Engineer: A cysteine lies among hydrophobic side chains at this site on the ABC transporter ATP-binding protein from Inconstantimicrobium porci.

The target: MEKIIRVNNLIFGGERGLYWRLSAEENMKYFGDLYRIPDEELKQRIPYLIDIVGLSGREKEKVENFSKGMKQRLQIARSLINKPEVLFLDEPTIGLDPVGARELRSIILKLKSIGTTVILTTHYMYEAYELCDRIALINKGEVIDVDTSRNLKIKYIGNGELFGLYNY

The starting minibinder: DKYEEIQRLINELFKEGGNKEVIEKLAKLMSKKSFKKLVIAIGVKPGQNKSEIQKLLNMSKEELQEELSEIFKKGKIEPVIVALVEQ

Modelled complex:
């Protein structure tokens, strides 16, 4: 168990201490070194990932000054430092304001575009339709439908039908 | 924290094609609810029907571990974004 004094301006062991007393780029450097990524590669990869998650221009600010949404975006960038094939995001927009949620969703779409598989859970139909290629719809333990996002939009939203409008 | 260890194990799972030791570690670290979501999300693929997904919903955590191993034996998991939407 960590010592209780870690709350009082001491550097936390593990990731938490590195989150908020270090800058975004210092956090990224730490995890890059942990994964033994060569310095030459990190020099290019860190700015790239910081840009991907929309933190360019703020990479030298201490994480303690980041909003919850900015911290979540940095966590995604950190998870990408070792070039994972799959990223699991469990309810990634929960607790974000609408602007922060929209920003995070655009980042998730960008991850797909650069070849990262994203496994996403959400209880928001709008989010699933926007982000996902395939969706399993479940209500109270019963599978309602399993299909591509395109087909589910046709079945439940349609070209102008408003079946799912309560999900926006 | 637990989130980063889970992420590392998921990547290892995909690289190693359903290693049972990795699956057991994931099941221990994740709640039953989160682990079930993961297994269902991985199992949603072309050709999957409603009855197959319904079976996953009804499984115990131990059954889900075996099912996850079997999912990887059936073939490669392609890069996609997959959602489980639950009400």
């Amino acid at each position: 168990m960590e010592k209780i004094i870690r709350v009082n301006n001491l550097i936390f062991g593990g990731e938490r201490g590195l989150y908020w007393r270090l800058s975004a780029e210092e956090n990224m450097k730490y995890f890059g070194d942990l994964y033994r990524i060569p310095d030459e590669e990190l020099k290019q990869r860190i700015p790239y990932l910081i840009d991907i998650v929309g933190l360019s221009g703020r990479e030298k600010e201490k994480v303690e000054n980041f909003s919850k949404g900015m911290k979540q975006r940095l966590q995604i960038a950190r998870s990408l430092i070792n070039k994972p094939e799959v990223l699991f995001l469990d309810e990634p927009t929960i607790g974000l304001d609408p602007v922060g949620a929209r920003e995070l969703r655009s980042i998730i779409l960008k991850l797909k575009s650069i070849g990262t598989t994203v496994i996403l859970t959400t209880h928001y139909m709008y989010e699933a339709y926007e982000l996902c290629d395939r969706i399993a719809l479940i209500n109270k333990g019963e599978v309602i439908d399993v299909d591509t996002s395109r087909n589910l939009k046709i079945k439940y939203i349609g070209n102008g039908e408003l079946f799912g409008l309560y999900n926006y | 924290d637990k989130y980063e260890e889970i992420q590392r194990l998921i990547n290892e799972l995909f690289k190693e094609g359903g290693n049972k030791e990795v699956i057991e570690k994931l099941a221990k670290l994740m709640s039953k609810k989160s682990f079930k979501k993961l297994v269902i999300a991985i199992g949603v693929k072309p050709g999957q029907n409603k009855s197959e997904i319904q079976k996953l919903l009804n499984m115990s955590k131990e059954e889900l571990q075996e099912e996850l191993s079997e999912i990887f034996k059936k073939g490669k998991i392609e890069p996609v974004i997959v959602a489980l939407v639950e009400q």

How do they meet?

Analyst: The binder's strand runs between two target strands, past that cysteine, Cys132, while its helices lie alongside. Every structure and outcome here is a computed prediction, with no assay behind it.

Engineer: What about the binder's helical substitutions tyrosine 3 to valine, phenylalanine 14 to tryptophan and lysine 50 to phenylalanine?

Analyst: That mutant scores below the start. Positions 3 and 50 lose hydrogen bonds to the backbone of target Phe88 and Ile144, which these hydrocarbon side chains cannot make. Trp14 leaves target Ile119.

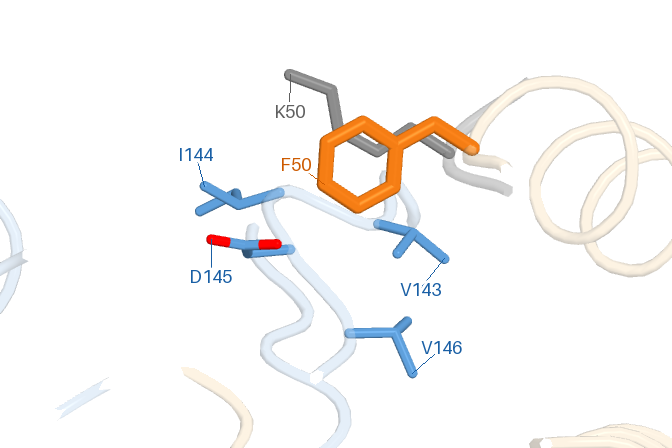
Lysine 50 to phenylalanine near target Val143, Ile144 and Asp145, with the old side chain gray, the new orange and target residues blue. Here and below, any dashes link polar atoms that lie close in one sampled model; the discussion ignores those that don't recur across predictions.

Engineer: Serine 34 to glutamate in the third helix, with leucine 84 to lysine in the strand?

Analyst: The pair is computed to be unfavorable. The pose shifts, Glu34 drops serine's hydrogen bond to target Asp90, and Lys84 loses target Leu120 and Ile138. Both charges may be poorly placed.

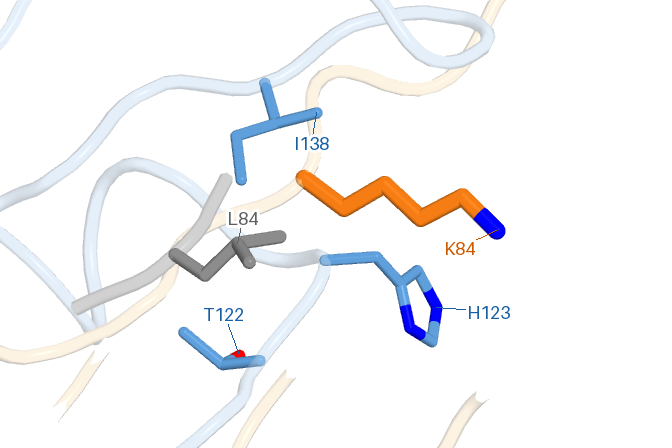
Leucine 84 to lysine near target Thr122 and Ile138, with the old binder overlaid on the new pose.

Engineer: In the helices, glutamate 4 to lysine, asparagine 11 to threonine and lysine 50 to proline?

Analyst: These also score below the start. The charge reversal removes a salt bridge to target Arg78, and positions 11 and 50 give up hydrogen bonds to the target's backbone.

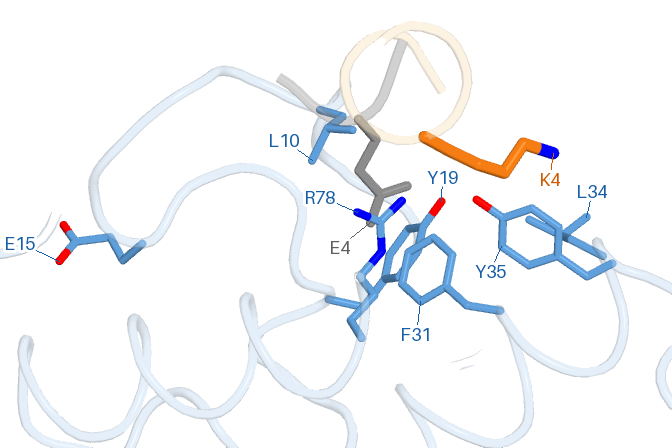
Glutamate 4 to lysine near target Tyr35 and Arg78.

Engineer: Glutamine 7 to arginine, plus alanine 83 to valine and glutamate 86 to aspartate in the strand?

Analyst: They are computed to be unfavorable. The pose moves, and Val83 loses its backbone pairing with target Arg134 and Ala136, perhaps through crowding. Arg7 brings like charge near target Arg78, and Asp86 only grazes target Ile138.

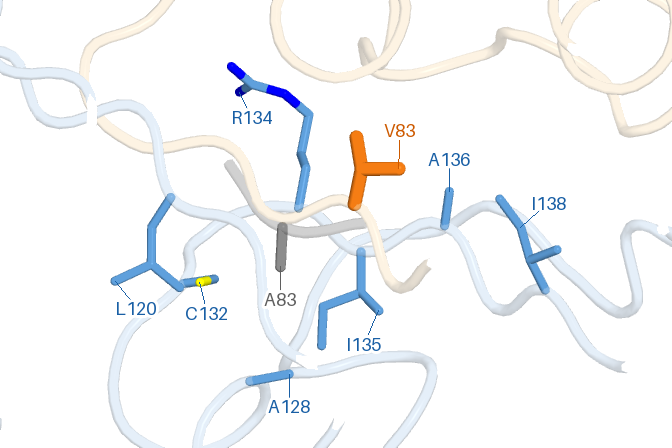
Alanine 83 to valine near target Cys132, Arg134 and Ala136.

Engineer: Lysine 45 to leucine in the third helix, and glutamate 78 to serine in a loop?

Analyst: This mutant scores above the start and becomes the working design. Both old residues hardly reach the target. Leu45 now rests against target Thr117 and Ile119, a plausible hydrophobic fit, and Ser78's backbone hydrogen-bonds to Thr117. Either could be responsible.

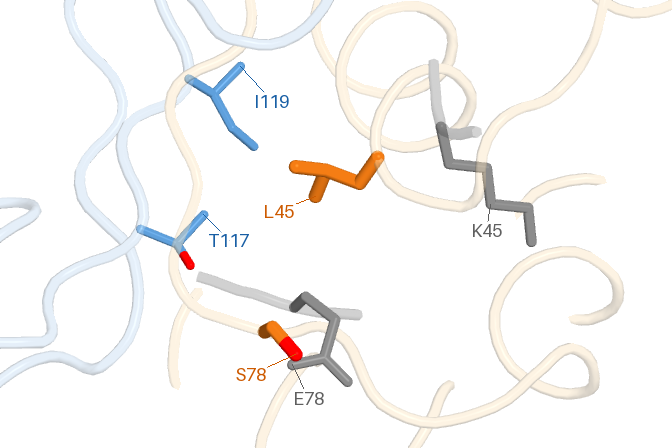
Lysine 45 to leucine and glutamate 78 to serine near target Thr117 and Ile119, with the old binder overlaid on the new pose.

Engineer: Valine 44 to leucine, lysine 50 to arginine and alanine 83 to arginine?

Analyst: They score far below the working design. Arg83 puts a long, charged side chain against target Leu120, Ala128 and Leu131, probably a poor match. Leu44 shifts its packing from target Arg134 to Ala136, and Arg50 hydrogen-bonds to target Val143 instead of Ile144.

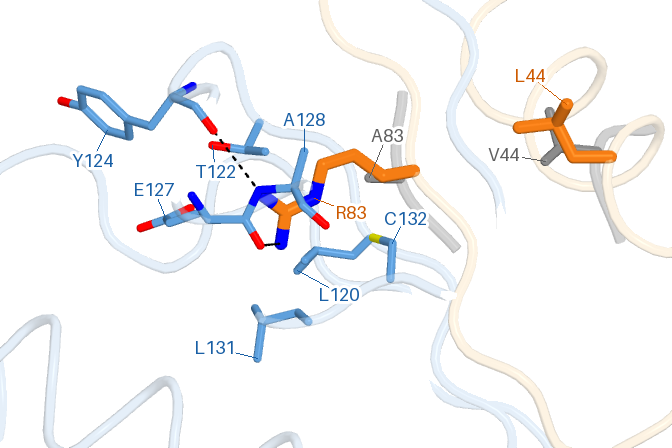
Alanine 83 to arginine and valine 44 to leucine, with target Leu120, Ala128 and Leu131.

Engineer: In the loops, glutamine 48 to leucine, valine 80 to lysine and glutamine 87 to tyrosine?

Analyst: The trio is computed to be favorable and is carried forward. Positions 48 and 80 keep their backbone bonds, while Tyr87 adds packing against target Ile138, Asn139, Ile144 and Leu165. No substitution can be credited alone.

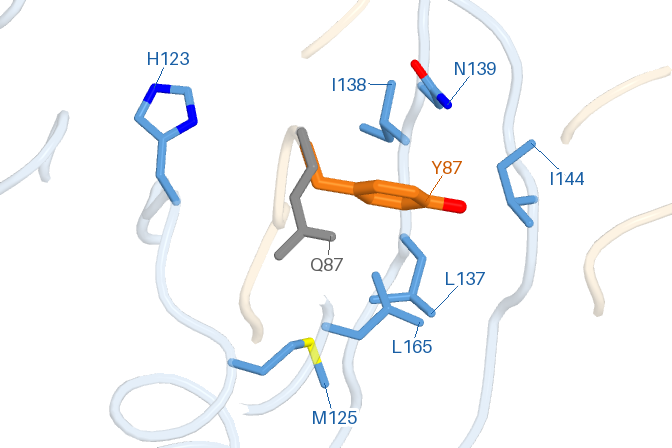
Glutamine 87 to tyrosine near target Ile138, Asn139, Ile144 and Leu165.

Engineer: Glutamine 7 to glutamate, with valine 82 to tyrosine in the strand?

Analyst: That scores far below the working design. Glu7 gains a salt bridge to target Arg78 as binder Glu4 loses it. Tyr82 keeps valine's contacts and adds target Thr117, so the contacts leave the drop unexplained.

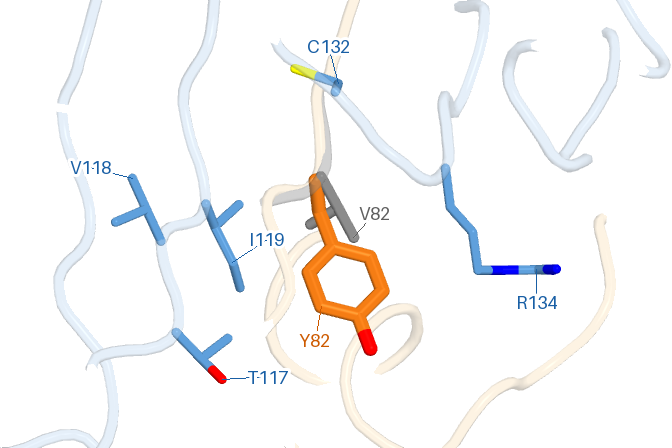
Valine 82 to tyrosine near target Thr117, Ile119 and Arg134.

Engineer: Proline 46 to phenylalanine in the third helix, and tyrosine 87 to glutamine, a reversion?

Analyst: This mutant scores above the working design and replaces it. Position 46 has no lasting target contact either way, and Gln87 sheds the ring's packing, so that packing seems dispensable. Binder Asp1 and Glu4 now form salt bridges with target Arg16, though the cause of the gain is unclear.

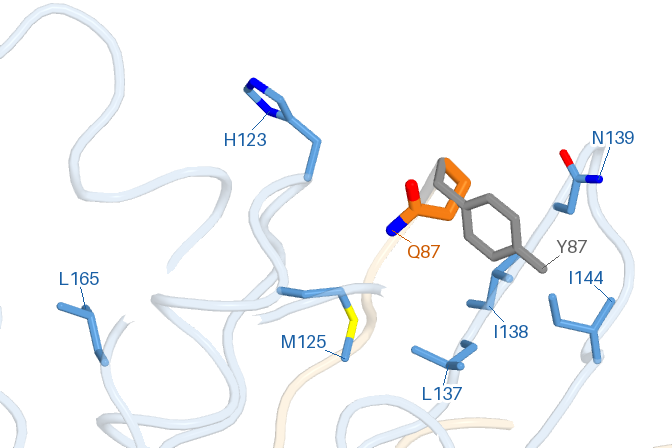
Tyrosine 87 to glutamine near target Ile138, Asn139 and Leu165.

Engineer: Lysine 36 to threonine in the third helix, and isoleucine 81 to tryptophan in the strand?

Analyst: Together they are computed to be unfavorable. Thr36 loses a hydrogen bond to target Gly141. Trp81 keeps target Ile108, Val118 and Cys132 but loses Leu109 and Leu131, suggesting the pocket suits isoleucine's shape.

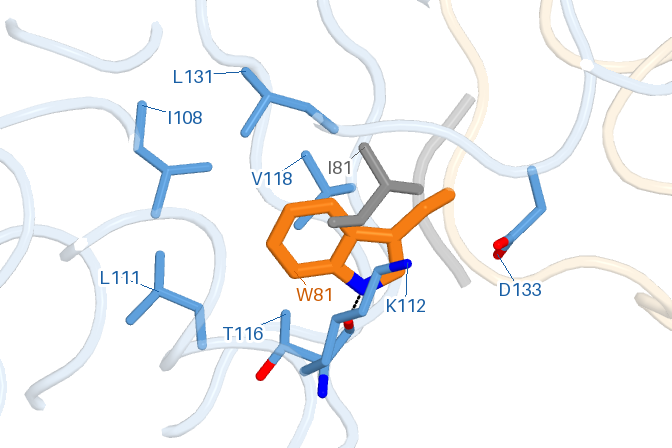
Isoleucine 81 to tryptophan near target Ile108, Val118 and Leu131.

Engineer: Valine 44 to lysine, and the strand's valine 85 to isoleucine?

Analyst: The result scores far below the working design. Lys44 places positive charge beside target Arg134, which may repel it. Ile85 trades target Thr122 and His123 for Ala128 and Ile135.

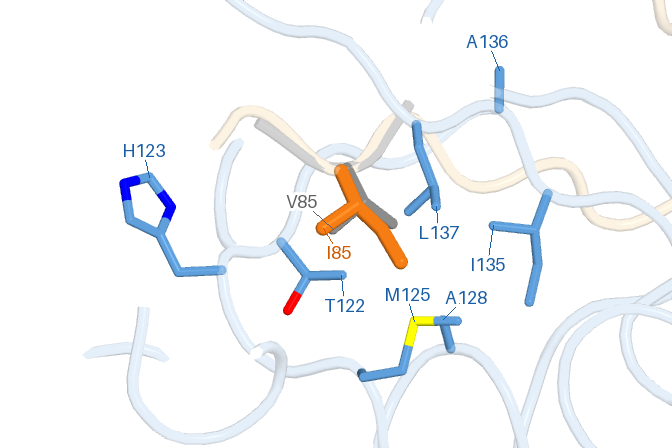
Valine 85 to isoleucine near target His123, Met125 and Ile135.

Engineer: Asparagine 11 to methionine in the first helix, with asparagine 49 to tyrosine in a loop?

Analyst: It scores about level, so the working design stays. Met11 loses a hydrogen bond to target Glu85 but reaches target Asn82, and Tyr49 finds target Asp147. These changes may offset each other.

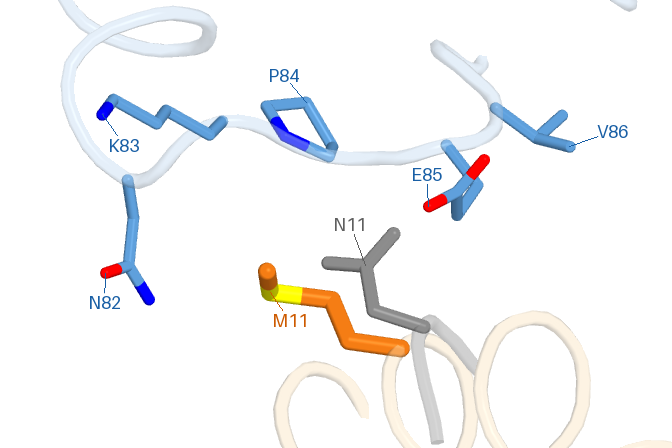
Asparagine 11 to methionine near target Asn82, Pro84 and Glu85.

Engineer: Near the binder's N-terminus, aspartate 1 to glutamine and glutamine 7 to leucine?

Analyst: They are computed to be roughly neutral and are not kept. Leu7 gains packing with target Val7 and Leu10, while the salt bridges to target Arg16 disappear, so those may not be essential.

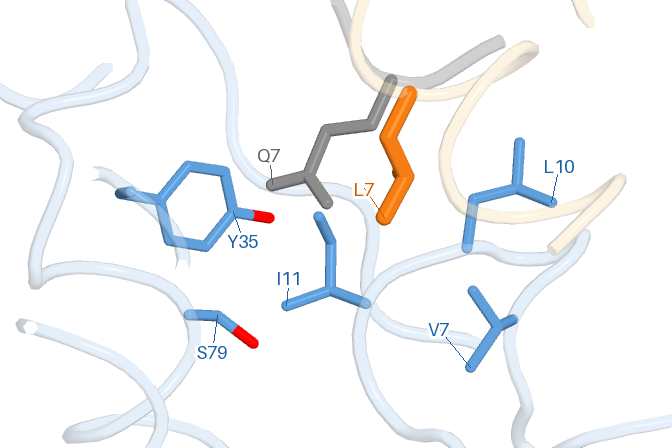
Glutamine 7 to leucine near target Val7 and Leu10.

Engineer: Tyrosine 3 to leucine, with glycine 47 to phenylalanine in a loop?

Analyst: This one scores below the working design. Phe47 settles against target Arg134, but Leu3 loses tyrosine's packing on target Gly13 and Gly14 and its hydrogen bond to Gly13. As with valine, the missing hydroxyl may matter.

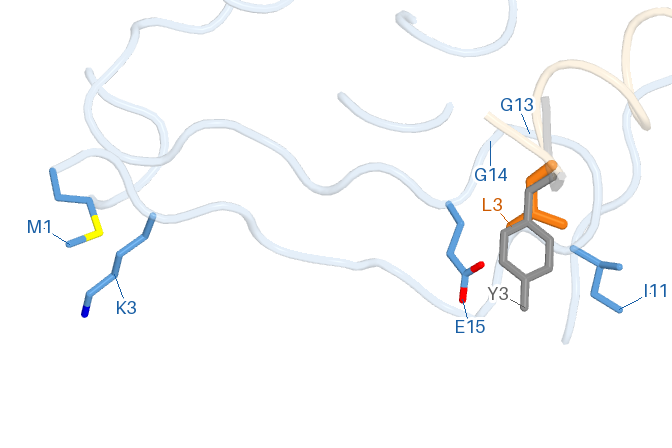
Tyrosine 3 to leucine near target Gly13, Gly14 and Glu15.

Engineer: In the strand, isoleucine 81 to glutamine and valine 85 to tyrosine?

Analyst: These are computed to be strongly unfavorable. Backbone pairing survives, but polar Gln81 loses target Ile108, Leu109 and Leu131. Tyr85 swaps target Thr122 for Tyr124 and, like isoleucine, may be too large.

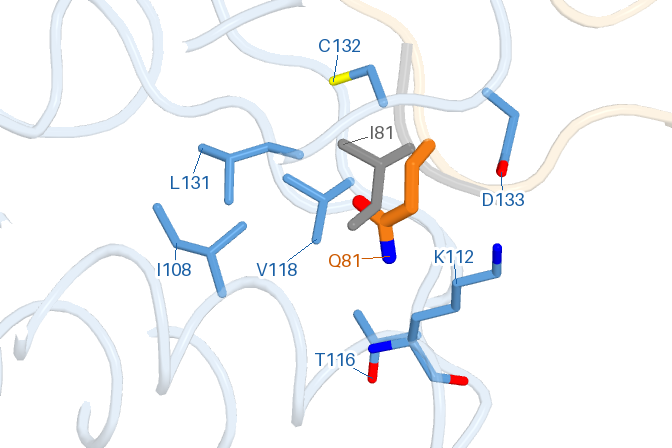
Isoleucine 81 to glutamine near target Ile108, Leu131 and Cys132.

Engineer: In the helices, glutamine 7 to asparagine and lysine 37 to tryptophan?

Analyst: The mutant scores much the same and is set aside. Position 7 remains marginal. Trp37 makes new contact with target Thr121 and Ile138, but binder Glu86 loses Ile138 and its backbone bond to target Thr122, possibly an even trade.

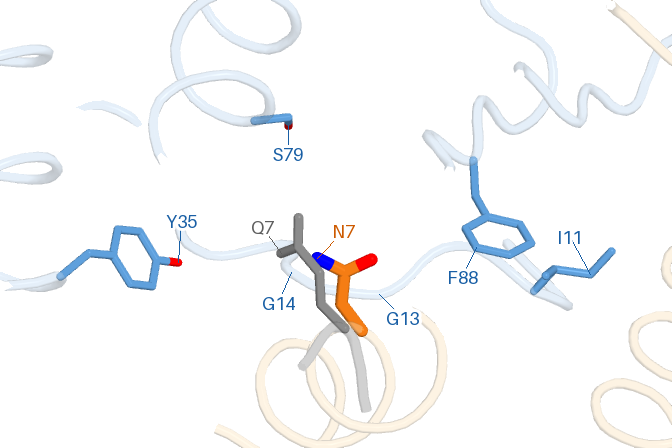
Glutamine 7 to asparagine near target Gly13 and Gly14.

Engineer: Valine 82 to alanine and alanine 83 to glutamine?

Analyst: That pair scores far below the working design. Ala82 no longer reaches target Ile119 and Arg134. Gln83 adds a hydrogen bond to target Ala128 but, like valine and arginine, may crowd the space by target Cys132.

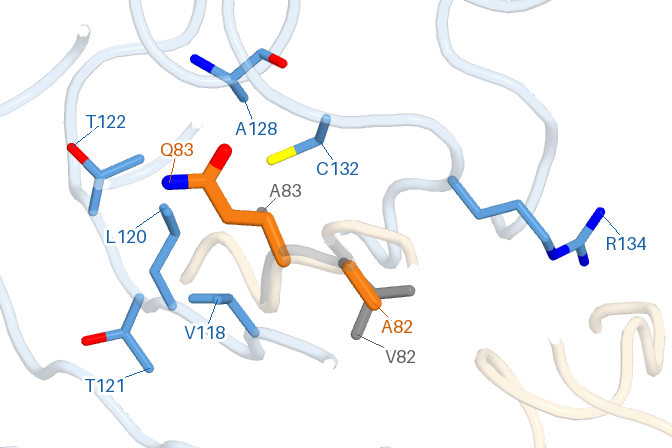
Alanine 83 to glutamine and valine 82 to alanine near target Leu120, Ala128 and Cys132.

Engineer: Which design comes out best?

Analyst: The working design, carrying Leu45, Phe46, Leu48, Ser78 and Lys80. It scores far above the start, with a confidently predicted interface.

Its sequence: DKYEEIQRLINELFKEGGNKEVIEKLAKLMSKKSFKKLVIAIGVLFGLNKSEIQKLLNMSKEELQEELSEIFKKGKISPKIVALVEQ

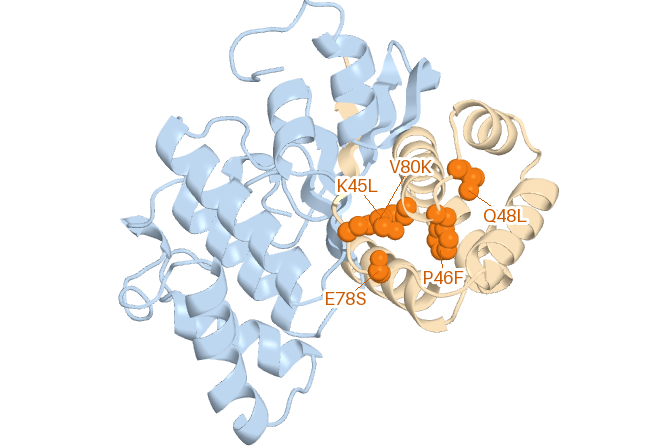
The final complex, target pale blue and binder pale orange, with side chains that differ from the start as orange spheres.

Engineer: What does this target want from a binder?

Analyst: The predictions favor a strand whose backbone pairs with target Val118 to Thr122 on one side and Asp133 to Ile138 on the other. On the binder, they favor Ile81 in the hydrophobic pocket, a tiny Ala83, and modest aliphatic side chains at 82, 84 and 85. Around the strand, they favor Leu45 against target Ile119, and Tyr3 and Lys50 hydrogen-bonding to the target's backbone.

Since substitutions come in groups, each preference is an inference. The predictions argue against extra bulk or polarity at binder positions 81 to 85, shrinking Val82, and positive charge at position 44 beside target Arg134.